# Binder design against a viral metagenome TNase-like protein

The target was a TNase-like domain-containing protein from a viral metagenome.

Target sequence: MYLLYFCFSIFVAEVLCRPRYFRPPKYLDTIKYDDCARFIPEIRYAKVVKVYDGDTITVACKYPIRGKQLYRFSVRLAGIDAPELNSNNSNERIHANVSRTNLQGLIFNETVSLENVRIEKYGRLLADVYFHDLHVNAWLLDNEYAIPYYGGKKQKIDYE

Starting minibinder: MRLNERFTREDAEEKLRELEEFAEEHGYDEPRIRRFIREVREGLRRARNYEEFRRALYRAMASLDSRDLPKEFRAKMNAFITSLNQ

Backbone model:
Amino acid sequence: MYLLYFCFSIFVAEVLCRPRYFRPPKYLDTIKYDDCARFIPEIRYAKVVKVYDGDTITVACKYPIRGKQLYRFSVRLAGIDAPELNSNNSNERIHANVSRTNLQGLIFNETVSLENVRIEKYGRLLADVYFHDLHVNAWLLDNEYAIPYYGGKKQKIDYE
Amino acid sequence: MRLNERFTREDAEEKLRELEEFAEEHGYDEPRIRRFIREVREGLRRARNYEEFRRALYRAMASLDSRDLPKEFRAKMNAFITSLNQ
């Protein structure tokens, strides 16, 4: 009885307290910051699967290029700033919904191309987005659904 | 034909006519606006369902030179488009 219980207790302790295996590849030891390229996924064409607001979308494609797995990528439209959906200003919220609704009407569930793709400071892709020959970023500006923005302090707009 | 759960083709045509009449009454009846209205009307005529009409509507919007549109017309056009997206 006690011997069996003792052996069982040892076995349970070993199974439940099993150390994690930490055997990383040795090449990691030699990595230096300046030896690394910034990772920018190579994406040309993708389907718009969500329009979050007037300047941010989610696209989907197989990745890497010859891969079989579908992935979603958050994309901010370069060079523009749309009104905020969660603004304390009710007129801004109205304009934000107009911007989002029209961007969604234009490209939701459509295939777009991405150009000049880079990573912005929050880890999203930052890109010029095209629908056929239409530069979507410019189209949003031309329709006053967004204003020009290239980083820094956001402009304060008096929405009506 | 119903375009979506809330609208028939006739409902959409009436809203388009209202936009056209607004443009004429207020002096916004210019070539780019007439072309836009014509393209939307043709898209509405040809569409077999809402998705085909939505694509035609936004293609007409994409080809409209919207820079320097009169503010009152832009507001009316946005209200028209919004009424069709609901």

All structures and binding effects described here were predicted by computer, not measured in a laboratory.

## Trial 1

The binder received two replacements: alanine 62 to glycine and arginine 67 to lysine. Ala62 had grazed the target's Leu134 and Trp139, while Arg67 lay against its Asp142.

Computed binding went down sharply, and no reliable complex emerged. Glycine may have loosened the binder's third helix, although the lysine could also have contributed.

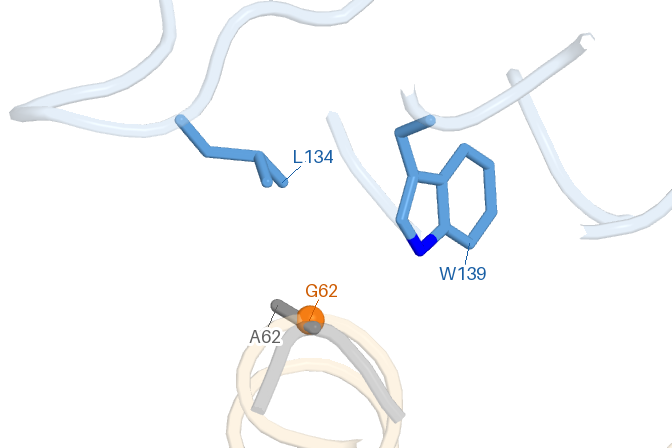
Alanine 62 to glycine near Leu134 and Trp139, with the old side chain gray, the new one orange and target residues blue. Throughout, dashed lines are the polar contacts of just the one model drawn; only those that persist from model to model count as bonds in the text.

## Trial 2

This trial changed arginine 55 to histidine and methionine 61 to glutamine in the starting binder. Arg55 had formed a salt bridge with the target's Glu110, and Met61 had rested on its Trp139.

The pair was predicted to be very harmful, leaving the binder's position uncertain. Losing a positive charge, a nonpolar contact or both could explain this.

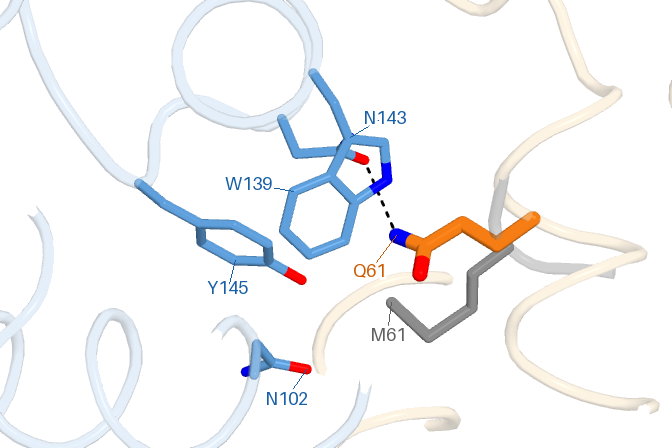
Methionine 61 to glutamine, with the target's Asn102, Trp139, Asn143 and Tyr145.

## Trial 3

The binder's replacements were serine 66 to glutamine and arginine 74 to histidine. Ser66 had hydrogen-bonded to the target's Asn143 and Asp142 backbone. Arg74 had bonded to the Asn143 backbone and formed a salt bridge with Glu144.

The variant came out far behind in the prediction. Both new residues hydrogen-bonded to Asn143, but the salt bridge and the bond to Asp142 disappeared. Histidine, shorter and mostly neutral, probably could not substitute for arginine.

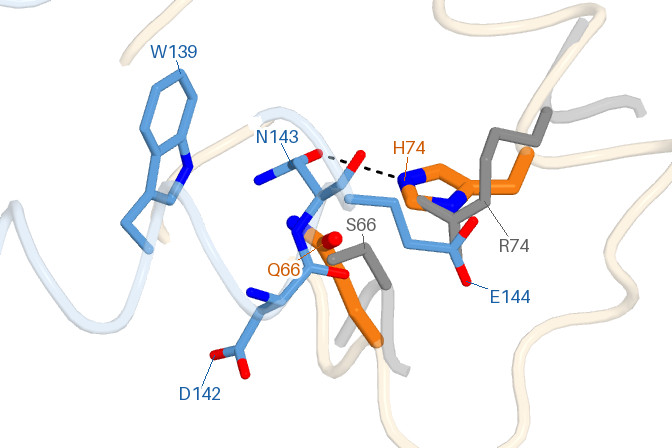
Arginine 74 to histidine and serine 66 to glutamine, with the target's Trp139, Asp142, Asn143 and Glu144.

## Trial 4

A single binder replacement, alanine 62 to valine, enlarged a side chain that had only just reached the target's Leu134 and Trp139.

Predicted affinity increased, and this variant became the current lead. Val62 packed against both residues, and the binder's Asn78 settled against the target's Val98 and Tyr145, although Arg67 left the target's Asp142. Better nonpolar packing likely helped in this particular design.

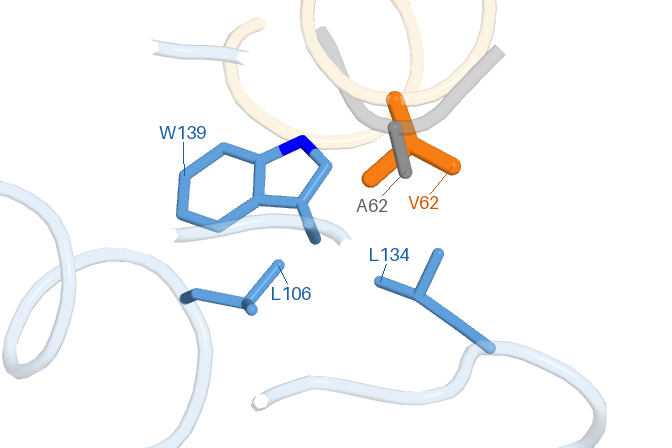
Alanine 62 to valine, with the target's Leu106, Leu134 and Trp139.

## Trial 5

The current lead was given tyrosine 58 to methionine and serine 66 to lysine. Tyr58 had covered the target's Asn102, Gly105, Leu106 and Trp139 and hydrogen-bonded to Asn102. Ser66 had bonded to the target's Asp142 and Asn143.

The modelled interaction got much weaker. Met58 lost Asn102, Lys66 merely leaned on Asn143, and the binder's Met61 and Arg74 also shed contacts. Together, the flexible replacements may have unseated the binder.

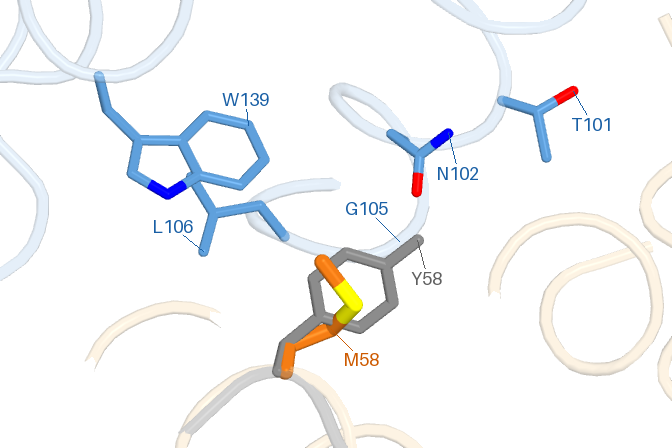
Tyrosine 58 to methionine, with the target's Thr101, Asn102, Gly105, Leu106 and Trp139.

## Trial 6

Changing the binder's tyrosine 58 to phenylalanine removed the hydroxyl that had bonded to the target's Asn102.

Computed binding went down. The ring kept all its packing partners, so the likely cost was leaving Asn102 without a replacement hydrogen bond.

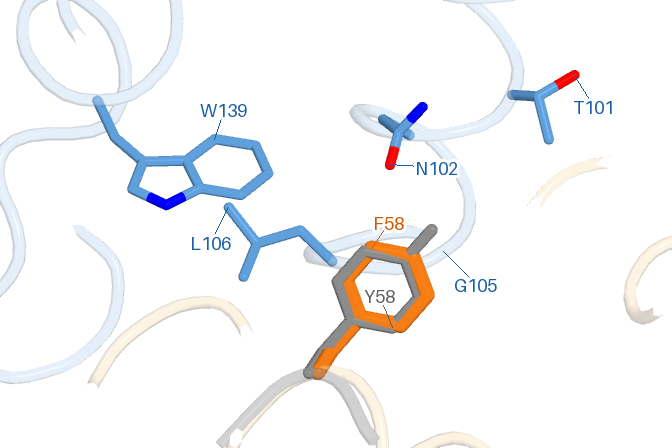
Tyrosine 58 to phenylalanine, with the target's Thr101, Asn102, Gly105, Leu106 and Trp139.

## Trial 7

The replacement arginine 74 to glutamate reversed the binder charge that had paired with the target's Glu144, beside a hydrogen bond to the Asn143 backbone.

Predicted affinity decreased steeply, with no dependable binding arrangement. Glutamate would be expected to repel Glu144 and could not donate the backbone bond.

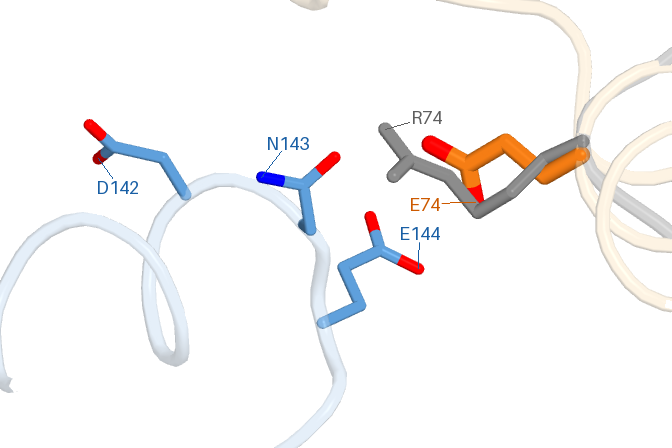
Arginine 74 to glutamate, overlaid on the current lead's pose by the target's Asp142, Asn143 and Glu144.

## Trial 8

This trial combined serine 66 to proline with threonine 82 to valine in the binder. Ser66 had hydrogen-bonded to the target's Asp142 and Asn143, while Thr82 had skimmed its Val98.

The combination came out ahead in the prediction and became the current lead. Pro66 packed against Asp142 and Asn143, and Val82 against Val98, while the binder's Val62 lost Trp139. The serine's bonds were therefore dispensable here. A stiffer loop, a better nonpolar match at Val98 or both may have produced the gain.

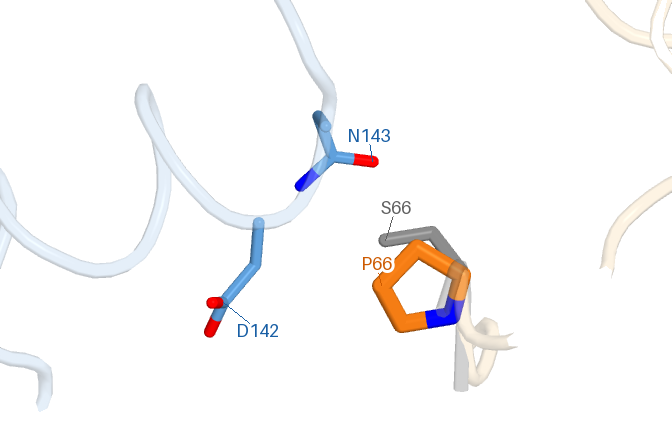
Serine 66 to proline, with the target's Asp142 and Asn143.

## Trial 9

The current lead received methionine 61 to phenylalanine and arginine 74 to glutamate. Met61 had contacted the target's Trp139, and Arg74 its Asn143 and Glu144.

Computed binding fell a long way, and the complex could not be modelled with confidence. Glu74 alone had done likewise in trial 7, so little could be learned about Phe61.

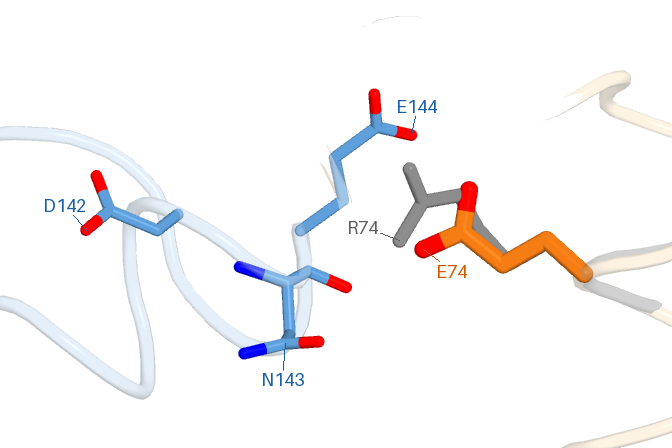
Arginine 74 to glutamate, superimposed on the current lead's pose near the target's Asp142, Asn143 and Glu144.

## Trial 10

The binder's replacements were arginine 54 to glutamine and arginine 74 to methionine. Arg54 had hydrogen-bonded to the target's Gly105 backbone and formed a salt bridge with Glu110, much as Arg74 had with Asn143 and Glu144.

These were predicted to be severely harmful, and no convincing placement was found. Neutral side chains could preserve neither salt bridge, which suggested that at least one mattered.

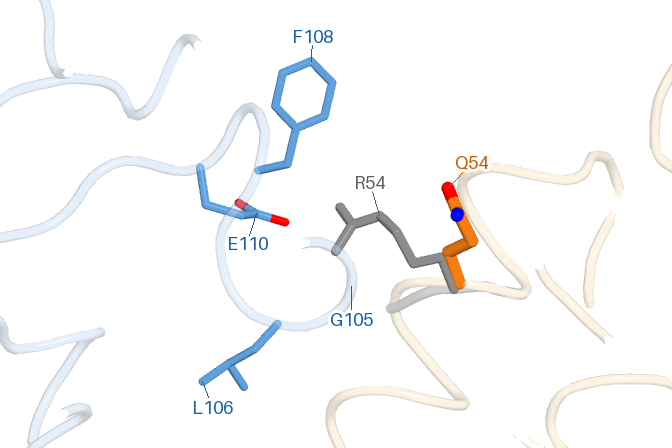
Arginine 54 to glutamine, overlaid on the current lead's pose by the target's Gly105, Leu106, Phe108 and Glu110.

## Trial 11

Replacing the binder's tyrosine 58 with histidine altered the ring that had spanned the target's Asn102, Gly105, Leu106 and Trp139.

The modelled interaction became far weaker, and the docking was uncertain. A smaller, more polar ring probably covered this largely nonpolar patch poorly.

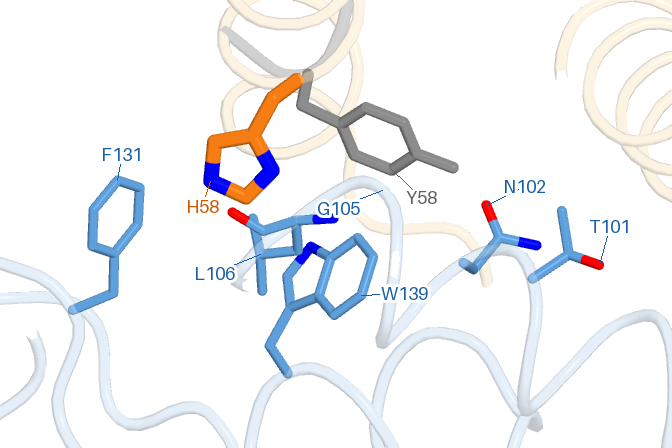
Tyrosine 58 to histidine, placed on the current lead's pose among the target's Thr101, Asn102, Gly105, Leu106, Phe131 and Trp139.

## Trial 12

This trial paired tyrosine 58 to phenylalanine with methionine 61 to histidine in the binder. Tyr58 had hydrogen-bonded to the target's Asn102, and both residues had touched its Trp139.

Predicted affinity increased, and both replacements entered the current lead. Phe58 retained the ring's packing. His61 lay against Trp139 and Tyr145 and hydrogen-bonded to Asn102 and Tyr145, while the binder's Asn78 gained a bond to Asn102. These new partners for Asn102 plausibly explained why losing the hydroxyl was tolerated here, unlike in trial 6.

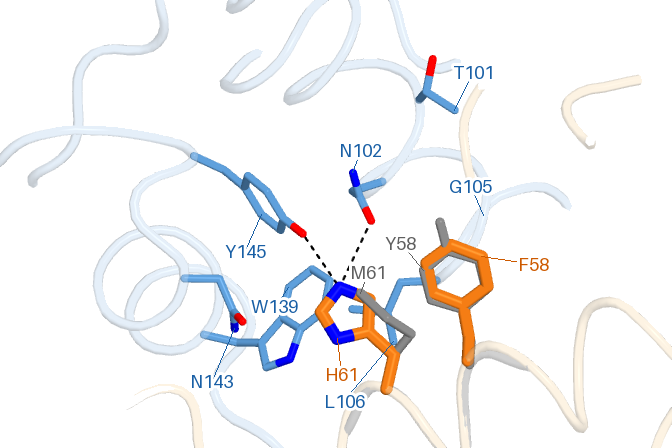
Tyrosine 58 to phenylalanine and methionine 61 to histidine, with the target's Thr101, Asn102, Gly105, Leu106, Trp139, Asn143 and Tyr145.

## Trial 13

The current lead was given arginine 54 to tyrosine and arginine 74 to aspartate. These arginines had paired with the target's Glu110 and Glu144, respectively.

The variant fell far behind in the prediction and lacked a reliable binding mode. Both salt bridges were presumably forfeited, and Asp74 may also have repelled Glu144.

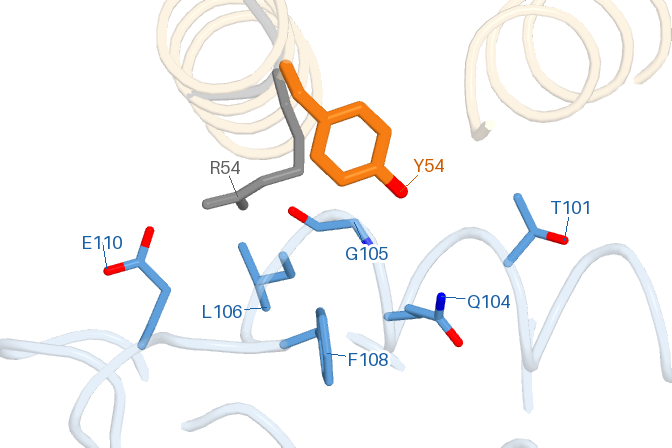
Arginine 54 to tyrosine, overlaid on the current lead's pose by the target's Thr101, Gln104, Gly105, Leu106, Phe108 and Glu110.

## Trial 14

The binder's replacements were glutamate 51 to tyrosine and arginine 74 to glutamate. Glu51 had sat near the target's like-charged Glu110, while Arg74 had paired with its Glu144.

Computed binding dropped greatly, with no trustworthy complex. Any relief of repulsion at position 51 was probably masked by the charge reversal at 74.

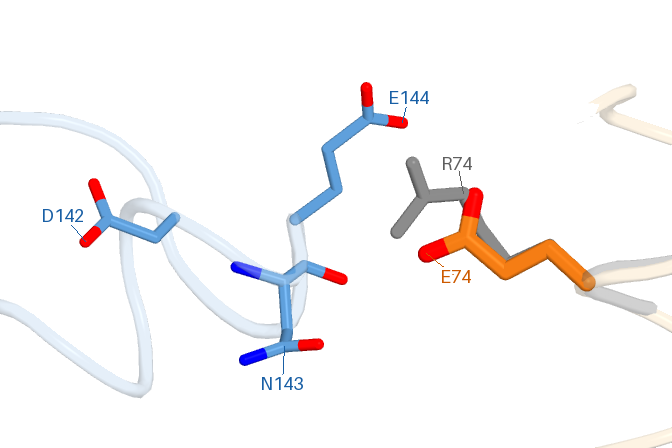
Arginine 74 to glutamate, set on the current lead's pose beside the target's Asp142, Asn143 and Glu144.

## Trial 15

This trial made the binder more positive through glutamate 51 to lysine and proline 66 to arginine. Glu51 had neighboured the target's Glu110, and Pro66 had rested against its Asp142 and Asn143.

Predicted affinity decreased heavily, and the binder's location became uncertain. Charge alone did not explain this, since both replacements lay near acidic target residues. Arginine may have been too bulky or flexible for the loop.

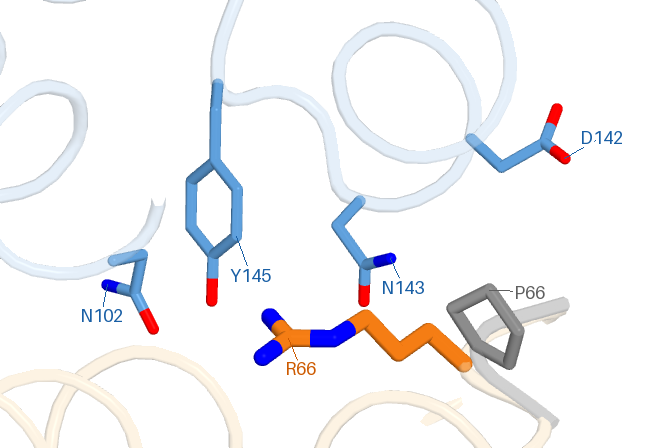
Proline 66 to arginine, superimposed on the current lead's pose near the target's Asn102, Asp142, Asn143 and Tyr145.

## Trial 16

Changing valine 62 to alanine restored the binder's original residue where valine had packed against the target's Leu134.

This was predicted to be harmless, with no clear gain, so the current lead kept valine. Ala62 only brushed the target's Leu106, Leu134 and Trp139, and the binder's Phe58 lost Trp139. The contacts did not explain the tolerance, but the intervening replacements may have made valine less important.

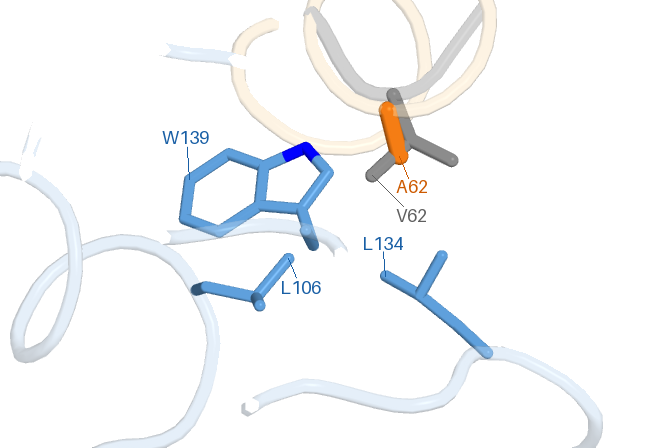
Valine 62 to alanine, with the target's Leu106, Leu134 and Trp139.

## Trial 17

The binder received proline 66 to phenylalanine and asparagine 78 to glutamine. Pro66 had contacted the target's Asp142 and Asn143. Asn78 had packed against its Val98 and Tyr145 and hydrogen-bonded to Asn102 and Tyr145.

The modelled interaction weakened greatly. Phe66 hardly reached Asn143, Gln78 kept the packing but lost the hydrogen bonds, and the binder's Arg74 lost its bond to the Asn143 backbone. Either larger side chain could have disturbed the local fit.

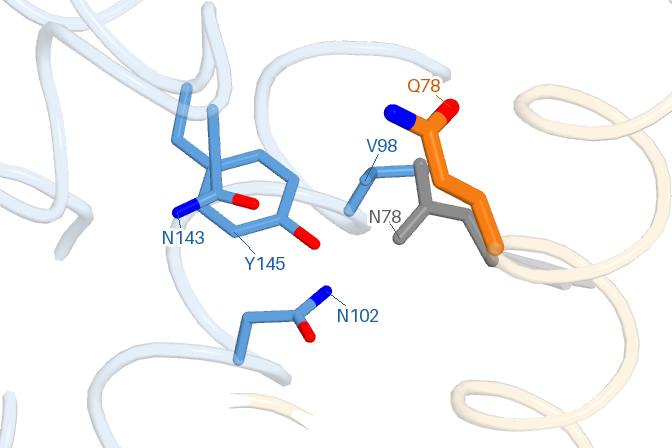
Asparagine 78 to glutamine, with the target's Val98, Asn102, Asn143 and Tyr145.

## Trial 18

The binder's replacements were arginine 54 to glutamate and asparagine 85 to threonine. Arg54 had engaged the target's Gly105 and Glu110, and Asn85 had lain against its Thr101.

Computed binding went down substantially, leaving no credible arrangement. Repulsion between Glu54 and Glu110 was a likely cause, though the threonine's effect was not separated.

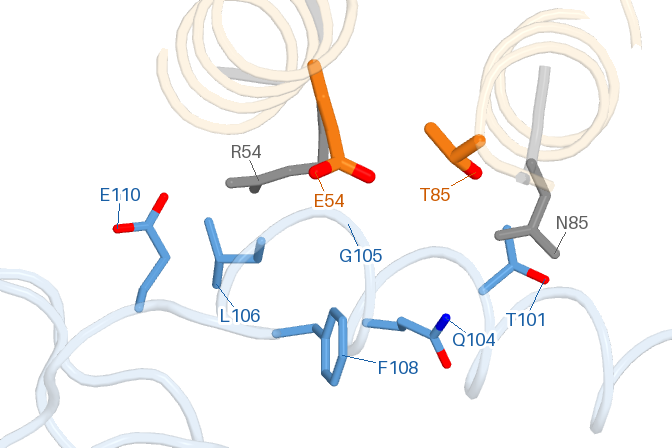
Arginine 54 to glutamate and asparagine 85 to threonine, overlaid on the current lead's pose by the target's Thr101, Gln104, Gly105, Leu106, Phe108 and Glu110.

## The resulting design

The best design came from trial 12 and carried Phe58, His61, Val62, Pro66 and Val82. It came out far ahead of the starting binder in the prediction, with a confidently modelled interface.

Final sequence: MRLNERFTREDAEEKLRELEEFAEEHGYDEPRIRRFIREVREGLRRARNYEEFRRALFRAHVSLDPRDLPKEFRAKMNAFIVSLNQ

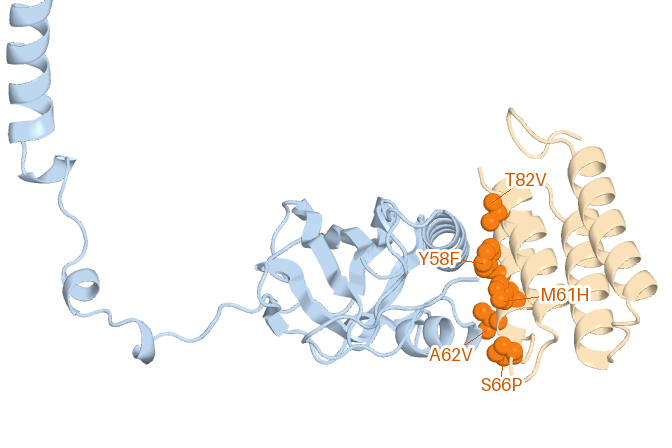
The final complex, with the target pale blue, the binder pale orange and side chains differing from the start as orange spheres.

## What this target wants from a binder

The predictions favored a large aromatic ring at binder position 58, covering the target's Gly105, Leu106 and Trp139, with hydrogen-bond partners for its Asn102. Tyr58 supplied such a bond itself, whereas Phe58 did well alongside His61 and Asn78, which also engaged the target's Tyr145.

They also favored binder arginines facing the target's acidic residues: Arg74 at Glu144, and Arg54 and Arg55 at Glu110. The evidence was firmest for Arg74, the only one replaced alone. Compact side chains suited the remaining spots: valine or alanine at 62 near the target's Leu134, and the jointly introduced Pro66 and Val82 against its Asp142–Asn143 loop and Val98.

The clearest things to avoid were glutamate at 74 and histidine at 58. Variants with large side chains at 66, glycine at 62, glutamine at 78 or no arginine at 54 also fared poorly in the predictions, but each carried another replacement.